Engineer: This site on a TIGR03086 family metal-binding protein mixes oily leucines and phenylalanines with glutamates and arginines, so a binder must cover hydrophobic surface while accommodating the charges beside it. We start with a 66-residue minibinder.

Target: MALDRFLLASKGFADHLRAVSPDRWTAPTPCTEWDVRALVNHMTRGNINYVGLLRGATREEFLALRDADALGDDPVGAFAESVRVFAAAFAEDGALDRVVDYPLGKLTGGRALDVRTADSAVHTWDLARALGADDTLDPSLVAWLDEDFDAIYAGLALGPRFFAAPPPGPPGASRQDRLLTRFGRDPR

Starting binder: MVDEEFLKKNPFFNKKDIEFIEKLMKNNGVEKDYEALVVFSLLKILFGLSPKSVDDLFKEYLEEKK

Predicted complex (target, then binder):
Amino acid sequence: MALDRFLLASKGFADHLRAVSPDRWTAPTPCTEWDVRALVNHMTRGNINYVGLLRGATREEFLALRDADALGDDPVGAFAESVRVFAAAFAEDGALDRVVDYPLGKLTGGRALDVRTADSAVHTWDLARALGADDTLDPSLVAWLDEDFDAIYAGLALGPRFFAAPPPGPPGASRQDRLLTRFGRDPR
Amino acid sequence: MVDEEFLKKNPFFNKKDIEFIEKLMKNNGVEKDYEALVVFSLLKILFGLSPKSVDDLFKEYLEEKK
Repeated sequence: MALDRFLLASKGFADHLRAVSPDRWTAPTPCTEWDVRALVNHMTRGNINYVGLLRGATREEFLALRDADALGDDPVGAFAESVRVFAAAFAEDGALDRVVDYPLGKLTGGRALDVRTADSAVHTWDLARALGADDTLDPSLVAWLDEDFDAIYAGLALGPRFFAAPPPGPPGASRQDRLLTRFGRDPR
Repeated sequence: MVDEEFLKKNPFFNKKDIEFIEKLMKNNGVEKDYEALVVFSLLKILFGLSPKSVDDLFKEYLEEKK
């Protein structure tokens, strides 16, 4: 269920990752401080660091490692392995009830899984835009993010209110485009 | 412009992490709001928000404080 959504979001990212040609690794992304390689590293390192949180890492330890290279010479393989390790860790008995030290506030493992899934979906869009590829996200992920937005981020330091952008765009704006605006992106 | 004492107390941030937010806080007369400095720096670090998006959210934050 929740883990299935994480795997679905991760597959979307991996599909675009496999399409990165050798000359696109330094291309800019919508995350203006990250080129493609940095975005892919953020995703891969983040999966590893979330497992660290589940194992008792503090938010300080989590943040200290945020830029450490996790890709080496095989970004596709490194990302796939990070997804496998994340999924295995969060599938363990008791994992979803464990309290973890997420930087914006303590979460249960289940809430952390949902926050990670949301971030994975949004960064799939970031990568697709960087590559000039089809940026259409899975409709079930978009529906879940839109409907459960407040629950996903409840109680965090800058909860849903800080993502609650201005009212939806003009008539005809897609559900995905309105959602990405809530995540601070410009979907135009 | 960077608050070196803040960086000593928050060693997981570097100068680059906080410099944009510090400037934004100074331009809006709230340069001592260290909770906001931490939170908005984390939003940038964790979610990859652009400077424009951070500026928009910061303005909403200021309105909510009123």

Analyst: All the structures and outcomes here are computed, and none has been tested experimentally. At the start, the binder's third helix lays V39, F40, L42, L46 and F47 across hydrophobic target residues including L63, L104, L158, F162 and F163. Binder D17, K44 and E64 form salt bridges with target R66, E33 and R161, respectively.

Engineer: True or false: with F to W at position 12 and E to K at position 60, the binder holds less tightly than the starting design.

Analyst: False; predicted binding is roughly equal. In a binder loop, W12 covers target E60 and L63 as phenylalanine does, but loses the backbone hydrogen bond to target R66. Binder position 60, in the fourth helix, only grazes the target with either charge. The start remains the best design so far, and we carry replacements forward only when a design improves on it.

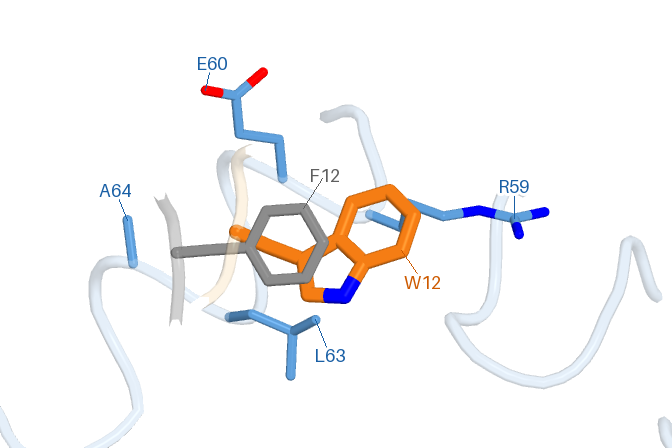
F to W at position 12 near target E60 and L63, with the old side chain gray, the new one orange and target residues blue. These views use one predicted model apiece and draw its polar contacts as dashes; the description keeps to bonds found in a majority of the models.

Engineer: Is the binder worse after F to N at position 12, V to S at 39, I to E at 45 and S to L at 53?

Analyst: Yes, it is predicted to bind far worse, with no reliable placement. Polar groups replace hydrophobic side chains that meet target L63, L158 and R66. Losing that cover may be costly, though no single replacement can be blamed.

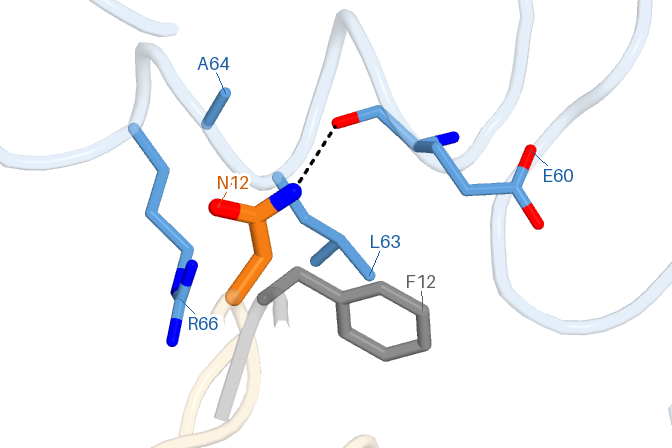
F to N at position 12, with target E60, L63 and R66.

Engineer: Consider G to N at position 48 and E to R at 60. Do they raise, lower or preserve binding?

Analyst: They lower predicted binding sharply. N48, in the loop after the third helix, presses against target C31 and W34, which glycine only brushes, while R60 stays peripheral. Binder D17 also ends up near the like-charged target E33. That repulsion, or a turn that needs glycine's flexibility, could explain the loss.

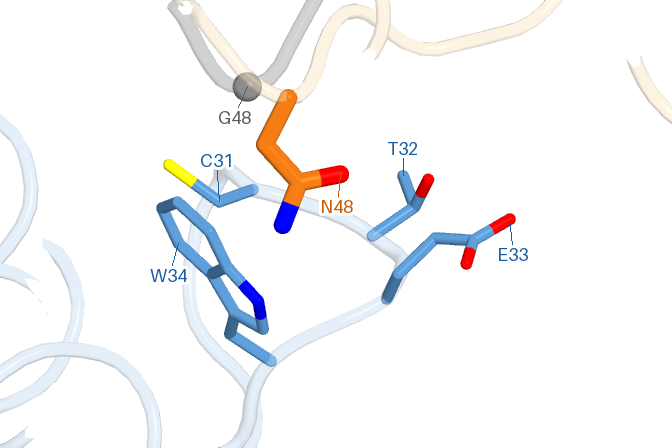
G to N at position 48, with target C31, E33 and W34.

Engineer: Do F to I at position 12, I to D at 45, L to K at 46 and F to I at 47 reduce the binder's hold?

Analyst: Yes, the modelled hold is greatly reduced, and the binding geometry is uncertain. The original L46 and F47 both lie against target L104, with backbone hydrogen bonds to target H42 and R185. Adding charges to this stretch of helix probably makes it costly to bury.

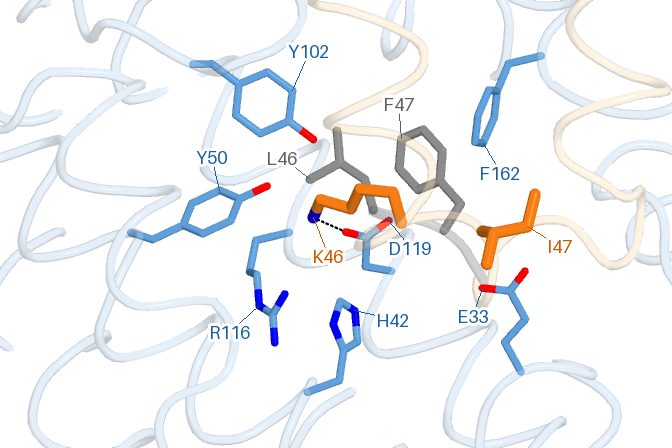
L to K at position 46 and F to I at 47, with target H42, Y102 and D119.

Engineer: How do S to M at position 50 and S to L at 53 change affinity?

Analyst: They probably lower it greatly, by the predictions. Loop residue M50 gains contact with target P30, G184 and R185, but L53, in the fourth helix, cannot make serine's hydrogen bond to the target G184 backbone. Binder F47 also loses target F163. The added bulk apparently does not compensate.

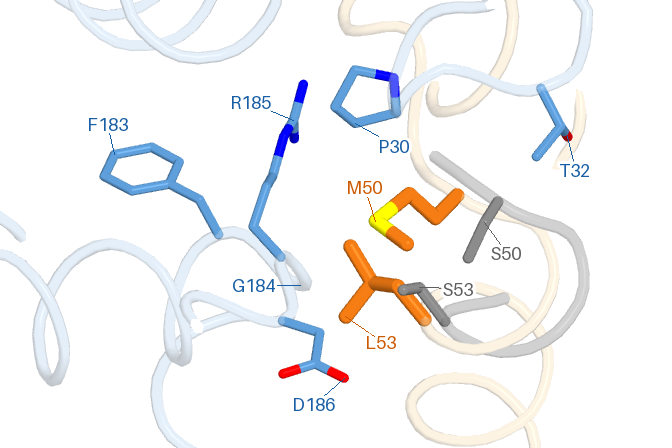
S to M at position 50 and S to L at 53, with target P30, G184 and R185.

Engineer: Judge D to W at position 17, V to F at 39, L to F at 46 and E to F at 60: does binding drop?

Analyst: Yes, computed binding drops steeply, leaving no dependable complex. Tryptophan cannot keep the second helix's salt bridge to target R66, and rings at binder positions 39 and 46 may crowd target L158 and L104.

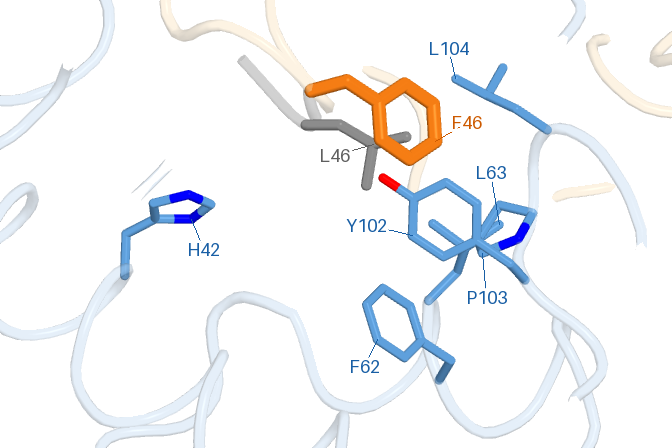
L to F at position 46, with target H42, P103 and L104.

Engineer: True or false: F to H at position 12 with L to I at 42 binds less tightly than the best design so far.

Analyst: False; expected binding is roughly equal. H12 keeps the loop's contacts and adds target A64, while I42 meets target L63, P103 and L104 just as its isomer does. Target F162 loses binder F40 and Y61 but gains F47, so the changes may balance.

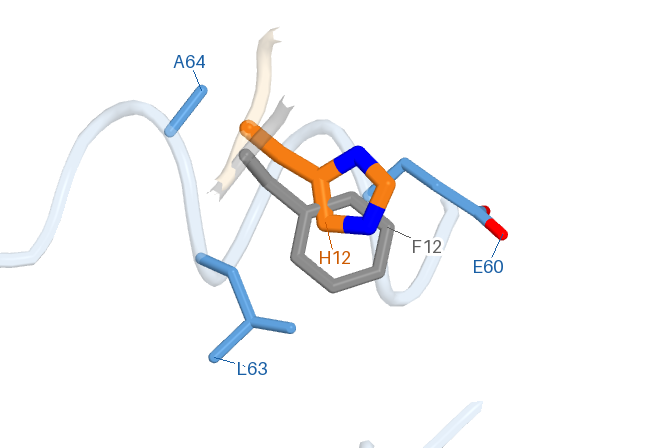
F to H at position 12, with target E60, L63 and A64.

Engineer: Is the binder worse after F to R at position 12, K to M at 44, F to N at 47 and S to Y at 50?

Analyst: Yes, it is predicted to bind much worse, without a trustworthy pose. Methionine cannot form the salt bridge to target E33, and asparagine lacks the ring that lies against target L104 and F163. Either loss could contribute.

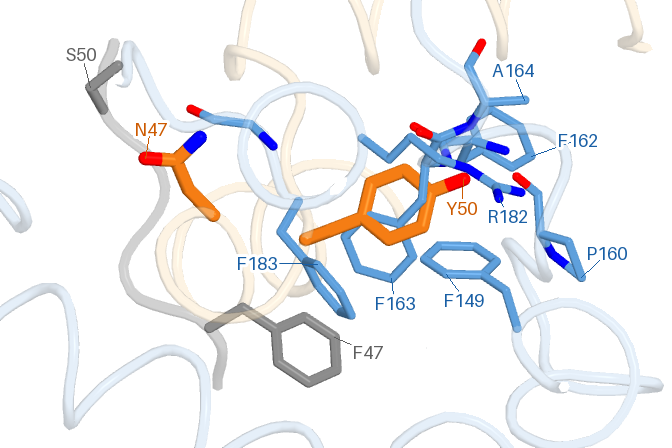
F to N at position 47 and S to Y at 50, overlaid on the earlier design's pose near target F162, F163 and F183.

Engineer: Consider L to Y at position 42, S to V at 50, P to G at 51 and E to D at 60. Is binding raised, lowered or preserved?

Analyst: Predicted binding is lowered greatly, and the binder shifts. Y42 retains target P103 but loses L63 and L104, and the other new residues only skim the surface. Tyrosine may fit leucine's space poorly, and glycine may loosen the start of the fourth helix.

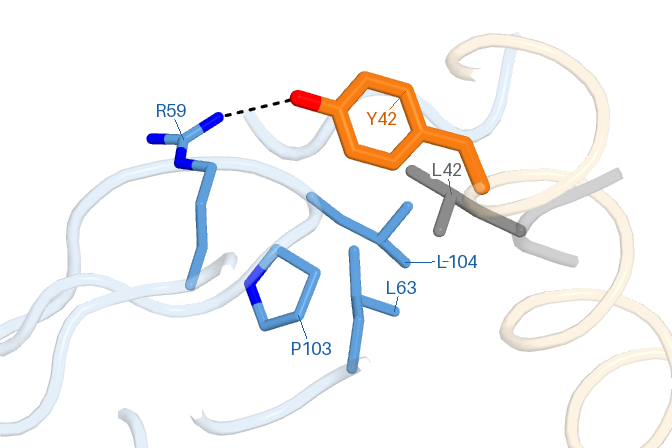
L to Y at position 42, with target L63, P103 and L104.

Engineer: Do N to S at position 14, L to R at 42, L to A at 46 and L to V at 57 weaken the hold?

Analyst: Yes, the computed hold is far weaker, and no convincing arrangement emerges. Binder positions 14 and 57 start with little contact, whereas L42 and L46 both cover target P103 and L104. Charging one leucine position and shortening the other plausibly dismantles that hydrophobic patch.

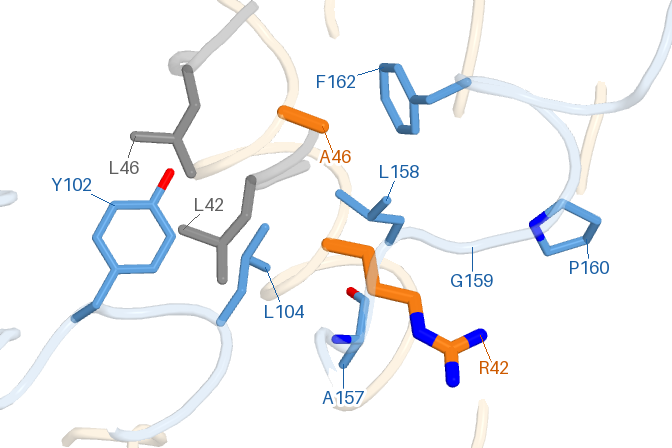
L to A at position 46 and L to R at 42, with target Y102, L104 and L158.

Engineer: How do F to W at position 47, P to H at 51, S to L at 53 and E to L at 64 change affinity?

Analyst: They are expected to lower it sharply. W47 reaches target Y153, F163 and F183, but the hydrogen bond to target G184 and the salt bridge to R161 disappear. Binder D17 also loses target R66 and approaches E33. These polar losses may outweigh anything the larger ring offers.

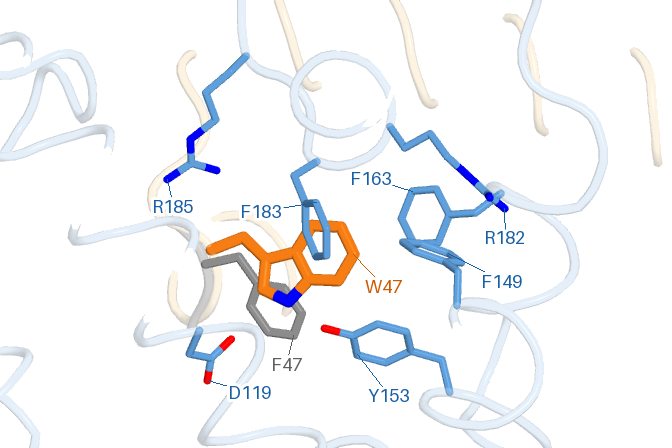
F to W at position 47, with target Y153, F163 and F183.

Engineer: Judge D to A at position 17, V to I at 39, G to L at 48 and L to F at 57: does binding drop?

Analyst: Yes, modelled binding drops a long way, with a placement too uncertain to read contacts from. Alanine removes the charge paired with target R66, and leucine may strain the glycine loop beside target C31 and W34.

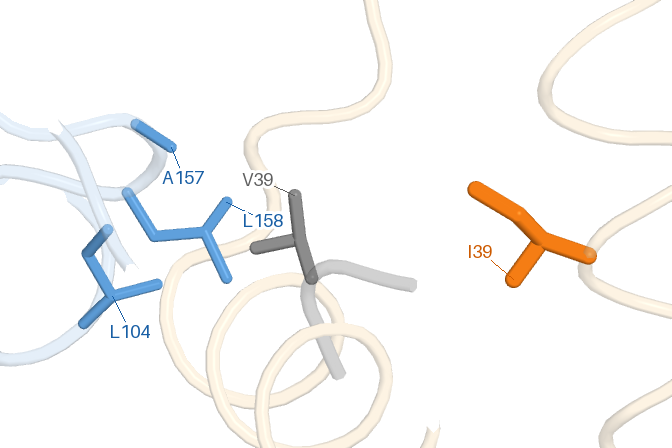
V to I at position 39, overlaid on the earlier design's pose near target L104, A157 and L158.

Engineer: True or false: V to T at position 39 with E to A at 60 binds less tightly than the best design so far.

Analyst: False; it is predicted to bind more tightly. Threonine, shaped much like valine, stays against target A157 and L158, while A60 makes no lasting contact. Elsewhere, binder K44 and P51 settle against target E33, and S50 against T32. Better seating may explain the gain, though neither replacement is isolated. Both carry forward in the new best design so far.

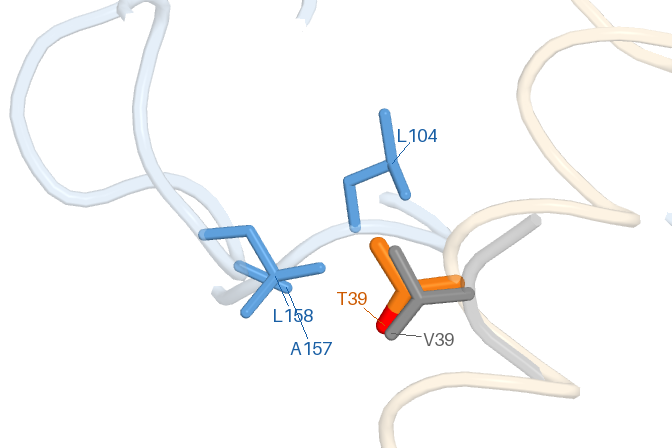
V to T at position 39, with target L104, A157 and L158.

Engineer: Is that binder worse after F to Y at position 12, N to T at 14, K to Q at 44 and L to E at 49?

Analyst: No, predicted binding is about the same, so these are set aside. Y12 keeps the loop's contacts and adds target A64. Q44 touches target E33 without a salt bridge, and loop residue E49 largely gives up target F163. Those interactions seem dispensable here, or are offset by gains such as binder L46 reaching target Y102.

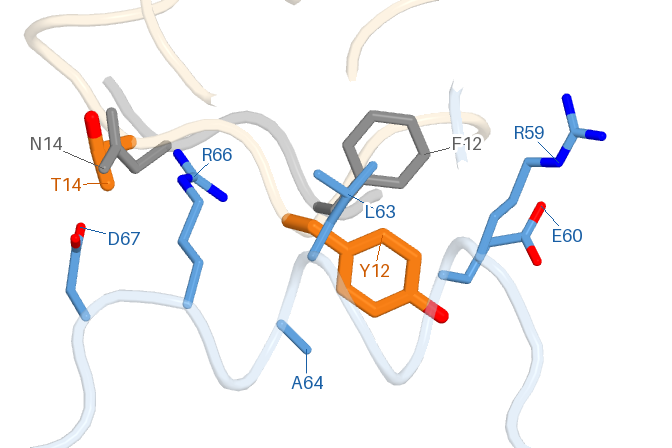
F to Y at position 12 and N to T at 14, with target L63, A64 and R66.

Engineer: Consider N to Y at position 10, D to N at 17, V to I at 38 and F to Y at 47. Do they raise, lower or preserve binding?

Analyst: They lower computed binding greatly. Y47 hydrogen-bonds to target Y102 but loses phenylalanine's contacts with target V115 and F163, suggesting that the hydroxyl displaces the ring. N17 reduces the salt bridge with target R66 to a hydrogen bond, while Y10 and I38 make no stable contact.

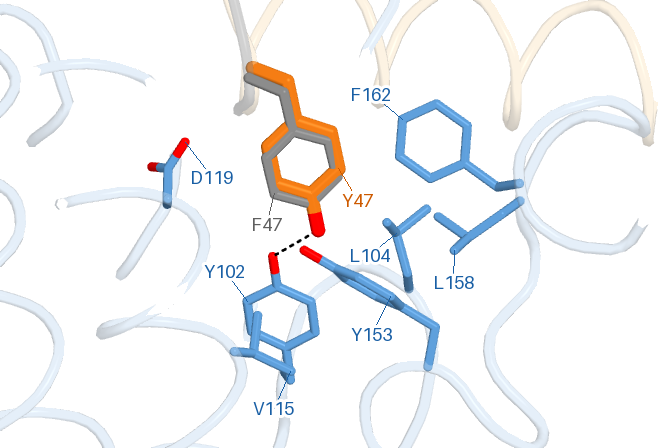
F to Y at position 47, with target Y102, V115 and D119.

Engineer: Do F to Y at position 12, L to W at 42, S to Q at 50 and L to V at 57 reduce the hold?

Analyst: Yes, the predicted hold is much reduced, and the contacts do not explain it well. Y12 and W42 keep their predecessors' partners, Q50 adds a hydrogen bond to the target P30 backbone, and V57 meets target F162 and A164, though binder P51 loses target E33. Tryptophan's bulk is one suspect.

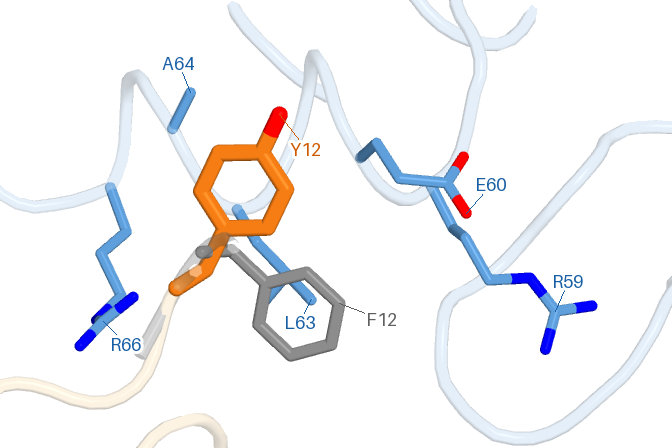
F to Y at position 12, with target E60, L63 and R66.

Engineer: How do K to L at position 44 and F to Y at 47 change affinity?

Analyst: They probably lower it greatly, as modelled. L44 loses target E33 entirely, and Y47 again trades target V115 and F163 for a hydrogen bond to Y102. Since the design with Q44 tolerates losing the salt bridge, suspicion falls on tyrosine, although leucine may contribute.

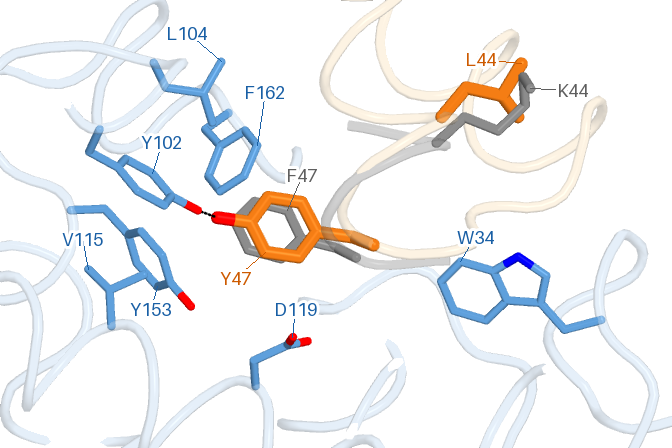
F to Y at position 47 and K to L at 44, with target W34, Y102 and V115.

Engineer: Judge F to Y at position 12, K to R at 44, D to E at 56 and L to M at 57: does binding drop?

Analyst: No, predicted binding climbs, and these replacements are kept. Y12 preserves the loop's contacts, and R44 the salt bridge to target E33. In the fourth helix, E56 has no steady partner, while flexible M57 rests against target F163, where leucine only brushes F162. Binder L46 gains target Y102, and S53 nestles against target G184. The added packing may help, but the credit belongs to the set.

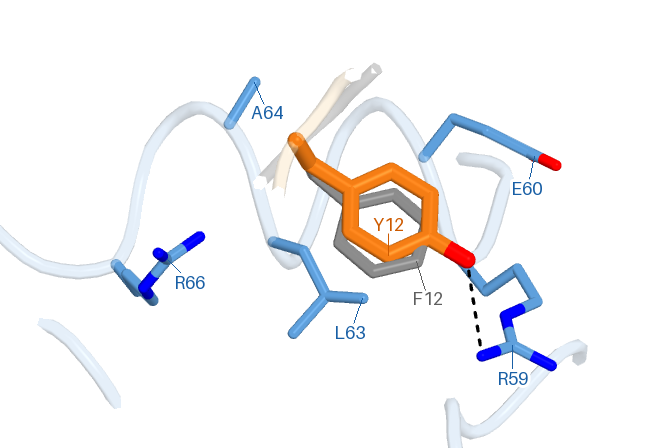
F to Y at position 12, with target R59, E60, L63 and R66.

Engineer: Which design is best overall?

Analyst: That one, which is predicted to bind far better than the start. It carries Y12, T39, R44, E56, M57 and A60, and its interface is modelled with confidence.

Final binder: MVDEEFLKKNPYFNKKDIEFIEKLMKNNGVEKDYEALVTFSLLRILFGLSPKSVDEMFKAYLEEKK

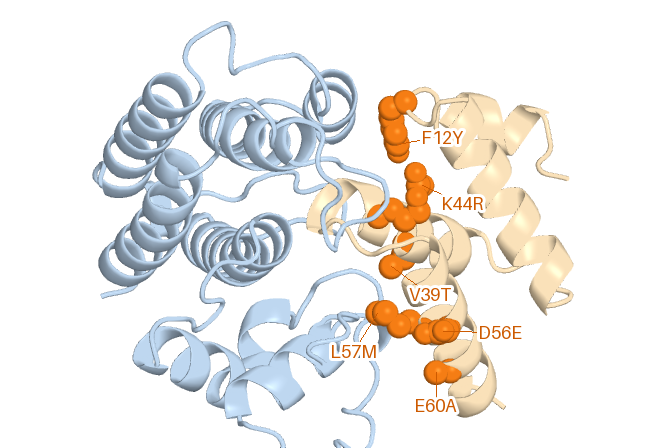
The final complex, with the target pale blue, the binder pale orange and side chains that differ from the start as orange spheres.

Engineer: What does this target want from a binder?

Analyst: The predictions favor a hydrophobic third helix with closely fitting side chains: leucine or isoleucine at 42 and leucine at 46 over target P103 and L104, and phenylalanine at 47 against target V115 and F163. Backbone hydrogen bonds tie this stretch to target H42 and R185. Compact threonine at 39 suits target A157 and L158, and methionine at 57 extends the cover on target F163, though each arrives with other replacements.

Around that core, they favor a ring at binder position 12, aspartate at 17 for target R66, glycine at 48, and serine at 53 for the target G184 backbone. Arginine or lysine at 44 pairs with target E33, with glutamine tolerated in one combination. They disfavor designs that put charges at 42, 45 or 46, large rings at 42 or 46, or tyrosine at 47, or that give up the salt bridge to target R66. Each warning is an inference from replacements made together.